# Shaping a nanobody against a Hyphomicrobium kinase-domain protein

How does a binder grip a surface that mixes helix, strand and loop, with polar groups beside greasy ones? Burying a polar group costs it its water, so it needs a new partner, while nonpolar side chains need a close fit. Our target is an aspartate/glutamate/uridylate kinase domain-containing protein from an unclassified Hyphomicrobium, possibly just one domain of it. Every structure and binding outcome here is computed rather than measured.

Target: MAHGLLILKLGGSLLESGRLTAVLDIVAKRKRPVIVVPGGGKFADQIRQSQAQTGFDDASAHRLALFAMHQMANVICTRSPHFAPAATKEEFGLAGVNGLVPVWLPSTMAGADETIPKSWDMTSDSLAAWLAAETGAKDVALVKTCAIYPQASLESLAQAAIVDPLFQTYVERAGLTWSVIGDGDDARLTRLVQPSNEPN

Starting nanobody: QVQLVESGGGLVQAGGSLRLSCAASGITFDIYRNGWYRQAPGKERELVAGINVASGSTYYADSVKGRFTISRDNAKNTVYLQMNSLKPEDTAVYYCAALTVSGGLKFYWGQGTQVTVSS

Folding the sequences together gives this model.
Amino acid sequence: MAHGLLILKLGGSLLESGRLTAVLDIVAKRKRPVIVVPGGGKFADQIRQSQAQTGFDDASAHRLALFAMHQMANVICTRSPHFAPAATKEEFGLAGVNGLVPVWLPSTMAGADETIPKSWDMTSDSLAAWLAAETGAKDVALVKTCAIYPQASLESLAQAAIVDPLFQTYVERAGLTWSVIGDGDDARLTRLVQPSNEPN
Amino acid sequence: QVQLVESGGGLVQAGGSLRLSCAASGITFDIYRNGWYRQAPGKERELVAGINVASGSTYYADSVKGRFTISRDNAKNTVYLQMNSLKPEDTAVYYCAALTVSGGLKFYWGQGTQVTVSS
């Protein structure tokens, strides 16, 4: 329903843009359950660079990219005490009952699923949609630092490399409602995490 | 078994100071973060101050910024809240919290200590 669990991916570029603290302040005031999926940020960029230089395989790169998401989770939790790192469904619940927003540490859950492609096609955007299915969430949203046209299709966003290639597949497979929130659109983010149920 | 033991609460006049302490024992994994929370009658529990143990980074609610200071003695596994320039609206039960993550997410609470600020 409108107040159900939201899976919210926060791109790692929010740190470089200086926007992370403002975004976290909005999310901390949420009026619905939220799980944050961290992007890999510059940690994942370094893995891509190292792979290009040394030639290690995509499965190894994917595993390292999951740990890059762990590093970004720690960055988020250092920036705001309203967030806590959480690796399992039980830990998501524990964070919630203590008034905290869980920030996903993906290696346990994603690492245990043999059906997840171990490639750069399956990164934090697609993992967010995967997690929505795993948790029974109906809503997934991605916060980006680029401009997003208001009526862009998932296909066009994937073609422009704004979302990773498997995001649409996982969204459609699970029947998710999706949003991609562009740079500086704090009003749309606020409406998403604080949905109104007051009379007009 | 894990214990968080708070001390230092009491009655104080407005403008006065108190120092709260919270000693932790029985925690198997390193504490990731300490927090001080407070709950006034009829209000929800709110985070007042927090400290990330490894980095030393601190957080303060706007209502206490500049008046309260959180600190930690790592050797004693003890966290402190220095409360200066106290106001009647600071009256509440203050709770110490500890969060551990290395062995899985766990949250520990003290029993609370009363702080009463008279006008």

Numbering is sequential along each chain, with no antibody scheme. At the start, the binder's CDR1 and CDR2 loops meet the target around Thr78 and Pro81, while CDR3 lies against target Pro85, Glu91, Leu94, Ala95, Asn98 and Leu100. Each round makes swaps in the template, the best binder so far.

## Round 1

Problem: Tell me if p.Tyr59Asn + p.Lys106Asp compromises predicted binding.

Solution: Yes, severely. In the template, CDR2's Tyr59 rests on target Pro81 and hydrogen-bonds to His82, while CDR3's Lys106 only grazes target Leu94. The variant has no reliable pose. Losing the ring may matter, but the charge reversal could too.

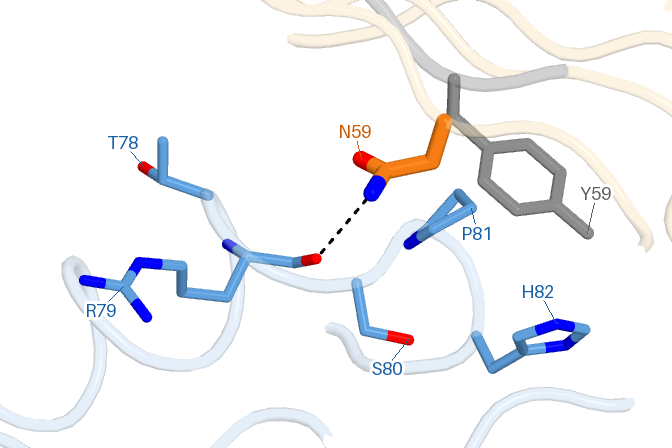
Binder swap p.Tyr59Asn near target Pro81 and His82, with the old side chain gray, the new one orange and target residues blue. Only one of the repeated predictions is pictured each time, with dashes for its possible hydrogen bonds; the discussion ignores those that don't recur across predictions.

## Round 2

Problem: Does predicted binding survive p.Phe107Ile intact?

Solution: No, it weakens. Phe107 in CDR3 lies against target Asn98 and Leu100, whereas isoleucine keeps only Asn98. The shorter, branched side chain probably cannot span the patch.

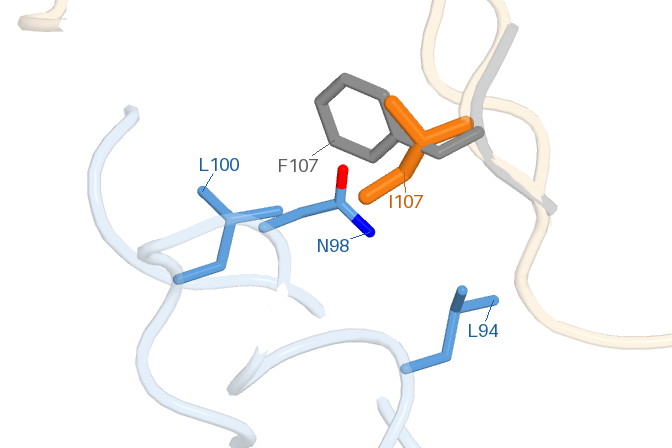
Binder swap p.Phe107Ile near target Leu94, Asn98 and Leu100.

## Round 3

Problem: In a word or two, what is the predicted binding consequence of p.Arg33Leu?

Solution: Steep decline. Arg33 in CDR1 leans on target Pro81 and hydrogen-bonds to the backbone of Cys77, Pro81 and Phe83. Leucine's side chain cannot make such bonds, which may be why no dependable pose emerges.

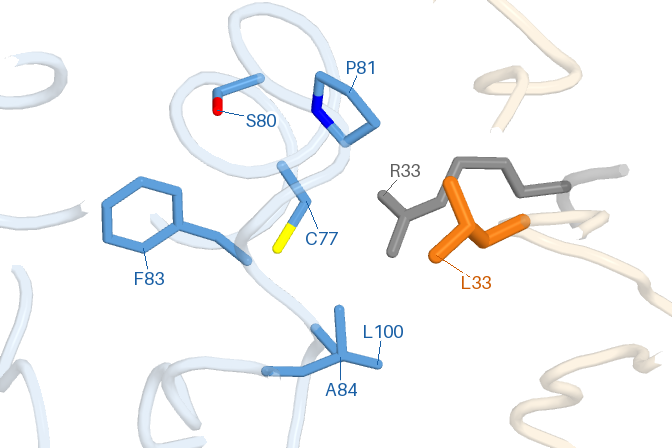
Binder swap p.Arg33Leu near target Cys77, Pro81 and Phe83.

## Round 4

Problem: Imagine the template with only p.Ser57Arg. How would its predicted affinity compare?

Solution: It is higher, and this becomes the template. Ser57 in CDR2 hardly reaches target Thr78. Arginine hydrogen-bonds to that residue's backbone and lies against both Thr78 and Arg79, apparently outweighing repulsion from the target's nearby positive charge.

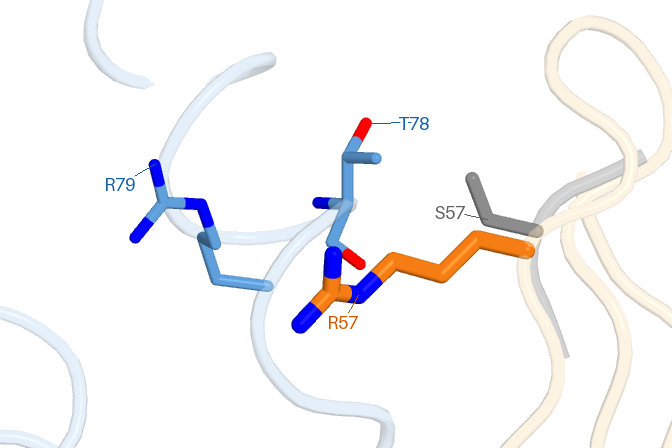
Binder swap p.Ser57Arg near target Thr78 and Arg79.

## Round 5

Problem: Sort p.Arg33Gln by predicted binding: stronger, weaker or unchanged.

Solution: Stronger, and the swap is kept. Glutamine retains the packing and backbone hydrogen bond at target Pro81, giving up the bonds to Cys77 and Phe83.

Elsewhere, binder Tyr37 gains packing and a backbone bond at target Asn98, and binder Ser55 bonds to the target's Thr78 backbone. The binder loses Tyr32's bond to target Asn74, Leu47's packing on Pro81 and Arg57's on Thr78. A shorter hydrogen-bond donor may let the whole interface settle better.

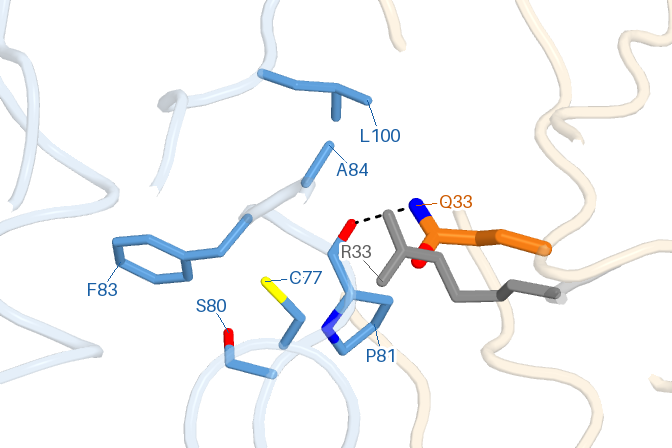
Binder swap p.Arg33Gln near target Cys77, Pro81 and Phe83.

## Round 6

Problem: Tell me if p.Gln33Leu + p.Tyr59Ile compromises predicted binding.

Solution: Yes, badly. Leu33 still touches target Pro81 but lacks the backbone bond, while Ile59 covers target Pro81 and His82 as tyrosine did. Binder Ser55 loses its hold on target Thr78. New contacts from binder Tyr32, Arg45 and Arg57, to target Phe83, Asn98 and Pro81 respectively, do not compensate. Round 3 makes leucine a suspect without clearing isoleucine.

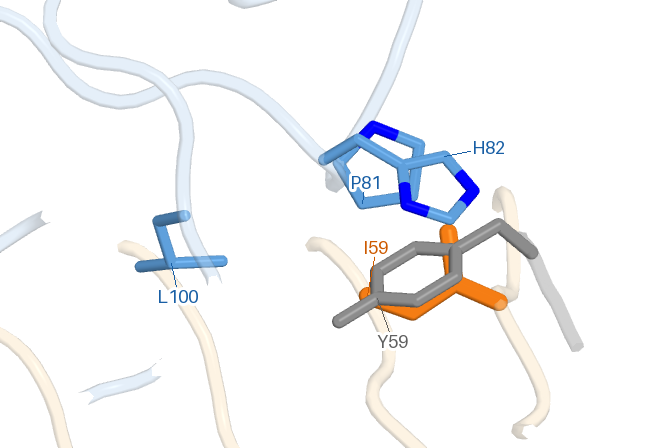
Binder swap p.Tyr59Ile near target Pro81 and His82.

## Round 7

Problem: Does predicted binding survive p.Gly50Ser intact?

Solution: No, it weakens sharply. Gly50 in CDR2 just brushes target Pro81, and the serine variant has no trustworthy pose. So faint a contact leaves the loss unexplained.

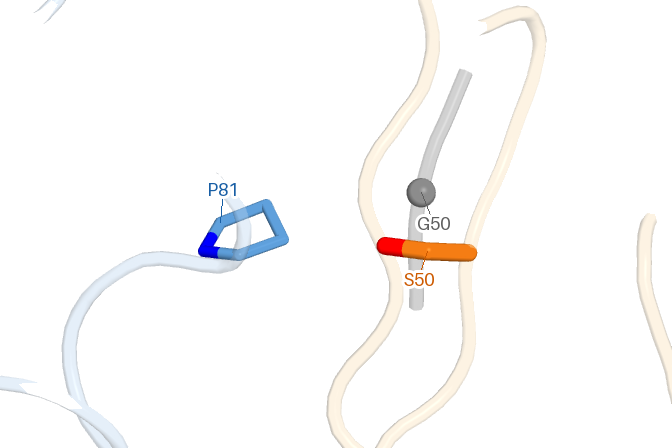
Binder swap p.Gly50Ser near target Pro81.

## Round 8

Problem: Briefly, what is the predicted binding consequence of p.Phe107Tyr?

Solution: A large decline. Binder Phe107 now nestles against target Leu94, Asn98 and Leu100, but tyrosine yields no convincing pose. Its hydroxyl may crowd this largely nonpolar patch or be buried without a partner.

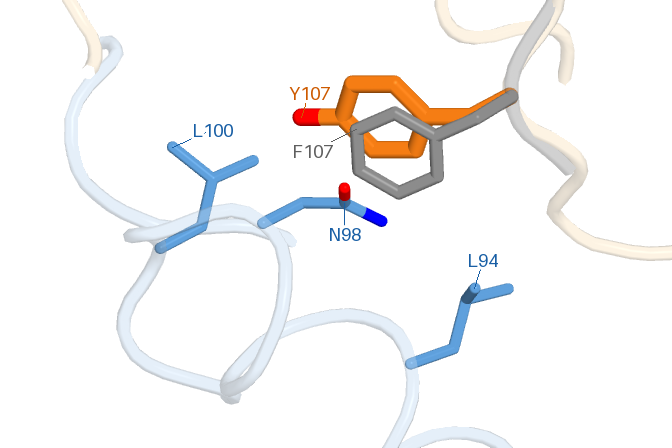
Binder swap p.Phe107Tyr, overlaid on the template's pose, near target Leu94, Asn98 and Leu100.

## Round 9

Problem: Imagine the template with only p.Ile51Arg. How would its predicted affinity compare?

Solution: It is much lower. Ile51 in CDR2 skims target Pro81, and arginine finds no lasting contact. The interface explains little here. This isoleucine usually faces a nanobody's core, so a charge might unsettle the loop.

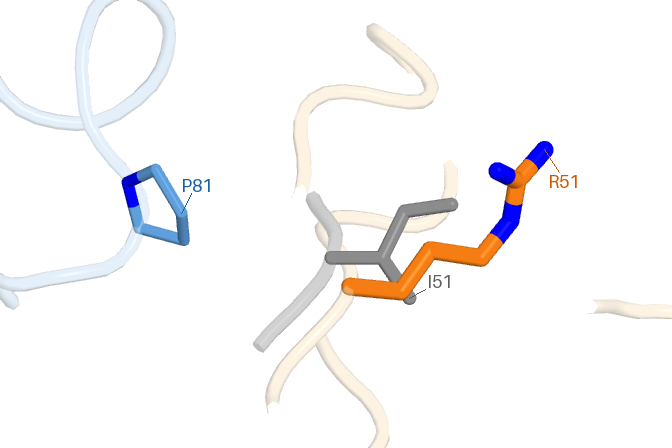
Binder swap p.Ile51Arg near target Pro81.

## Round 10

Problem: Sort p.Leu105Ser by predicted binding: stronger, weaker or unchanged.

Solution: Far weaker. Leu105 in CDR3 fits against target Glu91, Leu94 and Ala95 on a helix. Small, polar serine probably leaves that surface uncovered, and the pose becomes uncertain.

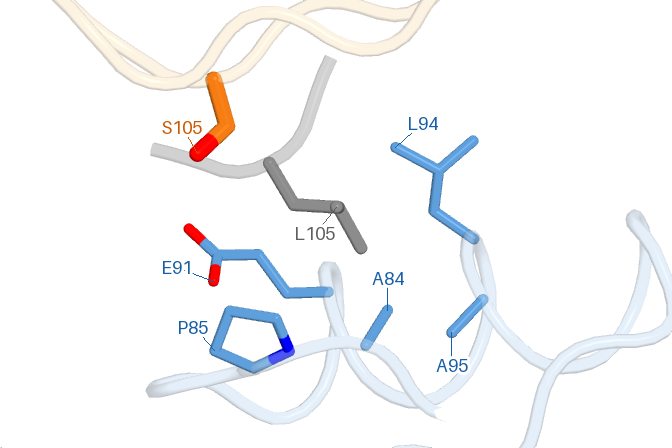
Binder swap p.Leu105Ser, overlaid on the template's pose, near target Glu91, Leu94 and Ala95.

## Round 11

Problem: Tell me if p.Gly104Val + p.Leu105Phe compromises predicted binding.

Solution: Yes, heavily. Binder Gly104 grazes target Glu91, beside Leu105's seat on the helix. With both enlarged, no reliable pose remains. Valine could strain the loop, or phenylalanine could overfill the site.

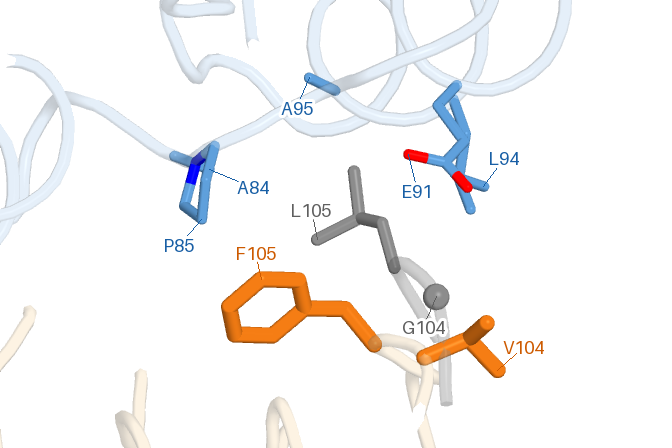
Binder swaps p.Gly104Val + p.Leu105Phe, overlaid on the template's pose, near target Glu91, Leu94 and Ala95.

## Round 12

Problem: Does predicted binding survive p.Asn52His + p.Phe107Leu intact?

Solution: No, it falls steeply. Asn52 in CDR2 rests on target Thr78, and binder Phe107 covers the patch around target Leu100. The variant's pose is unresolved. Losing the phenyl ring echoes round 2, but the bulkier histidine may also contribute.

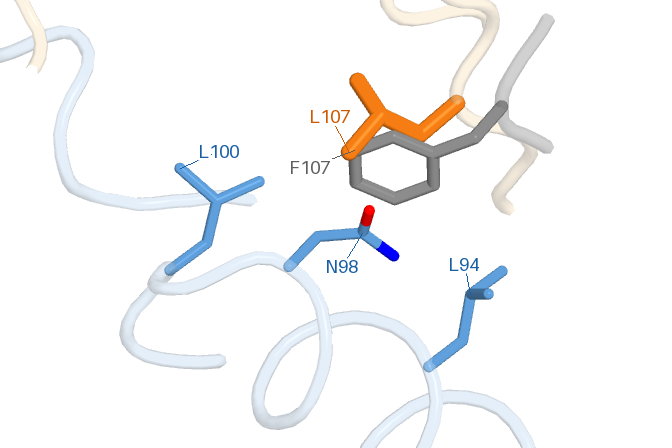
Binder swap p.Phe107Leu near target Leu94, Asn98 and Leu100.

## Round 13

Problem: In a word or two, what is the predicted binding consequence of p.Ser55Thr?

Solution: Sharp decline. Ser55 in CDR2 touches target Thr78 and hydrogen-bonds to its backbone. Threonine keeps the touch but loses the bond, and binder Tyr32 leaves target Pro85. The added methyl group may disturb a close fit.

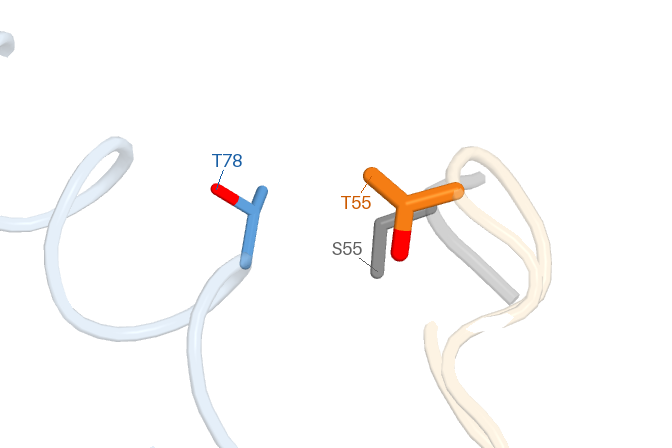
Binder swap p.Ser55Thr near target Thr78.

## Round 14

Problem: Imagine the template with only p.Gly104Tyr. How would its predicted affinity compare?

Solution: It is far lower, with no dependable pose. Binder Gly104's slight contact with target Glu91 cannot account for this. CDR3 may need glycine's flexibility or small size, which would also fit round 11.

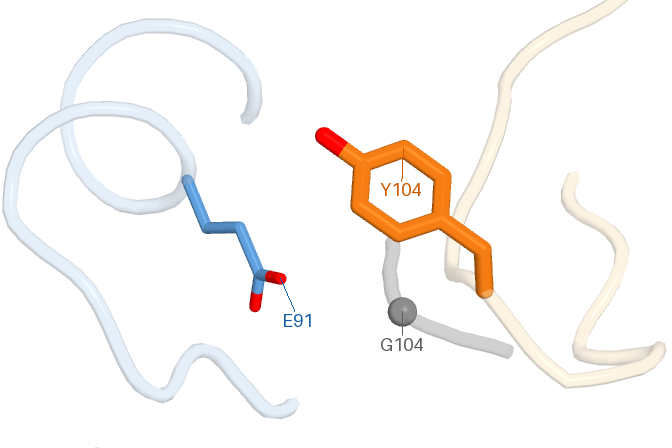
Binder swap p.Gly104Tyr, overlaid on the template's pose, near target Glu91.

## Round 15

Problem: Sort p.Gly50Asn + p.Arg57Asn by predicted binding: stronger, weaker or unchanged.

Solution: Stronger, and both enter the template. Where glycine hardly touched, Asn50 packs against target Pro81 and hydrogen-bonds to its backbone, perhaps reaching where serine could not. Asn57 keeps arginine's packing on target Arg79 and adds bonds to the backbone of Thr78 and Arg79, without a positive charge.

Binder Tyr32 regains its bond to target Asn74, though binder Lys65 nears the like-charged target Lys29. Neutral amides seem to suit this exposed backbone, but neither swap can be credited alone.

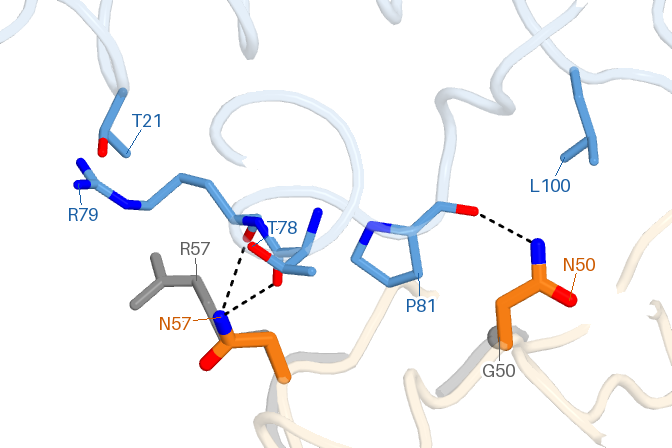
Binder swaps p.Gly50Asn + p.Arg57Asn near target Thr78, Arg79 and Pro81.

## Round 16

Problem: Tell me if p.Ser55Thr compromises predicted binding in this template.

Solution: Yes, greatly. This time threonine keeps the bond to target Thr78's backbone but loses the packing. Taken with round 13, this suggests that only the smaller serine manages both at once.

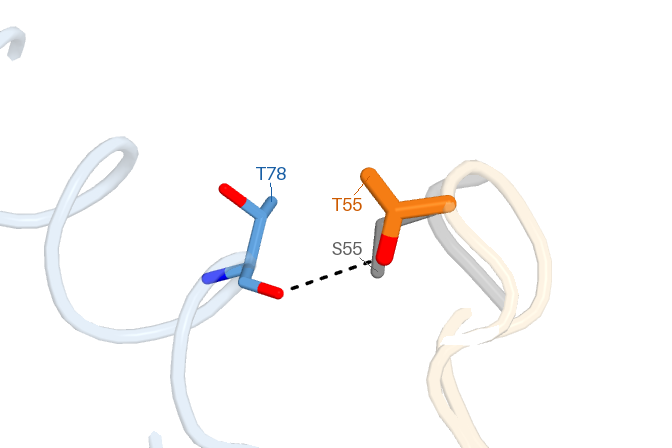
Binder swap p.Ser55Thr near target Thr78.

## What this target wants

The best design comes from round 15 and carries p.Arg33Gln + p.Gly50Asn + p.Ser57Asn. It is predicted to bind far better than the start, with a confidently modelled interface.

Final nanobody: QVQLVESGGGLVQAGGSLRLSCAASGITFDIYQNGWYRQAPGKERELVANINVASGNTYYADSVKGRFTISRDNAKNTVYLQMNSLKPEDTAVYYCAALTVSGGLKFYWGQGTQVTVSS

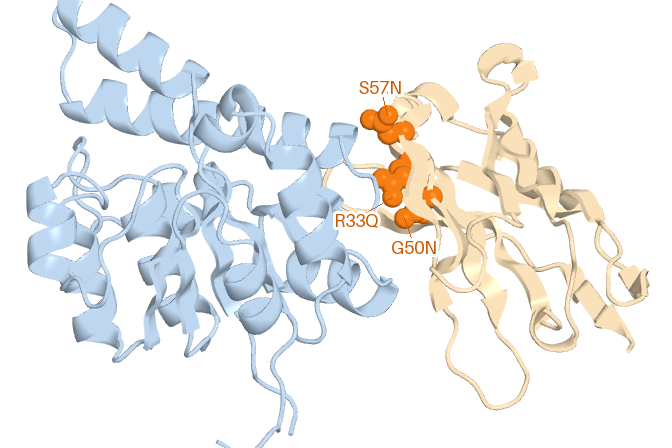
The final complex, with the target pale blue, the binder pale orange and side chains changed from the start as orange spheres.

Along the target's backbone at Thr78, Arg79 and Pro81, the predictions favor neutral hydrogen-bond donors: binder Gln33, Ser55 and the Asn50 and Asn57 pair. On the patch formed by target Glu91, Leu94, Ala95, Asn98 and Leu100, they favor closely fitted nonpolar side chains, namely binder Leu105 and Phe107. Binder Tyr32, Tyr37 and Tyr59 support the interface at target Asn74, Asn98 and His82 respectively, though none is varied alone.

The predictions argue against leucine at binder position 33, serine at 50 or 105, arginine at 51 and threonine at 55. They also disfavor adding bulk at Gly104 or replacing Phe107, even with a close relative.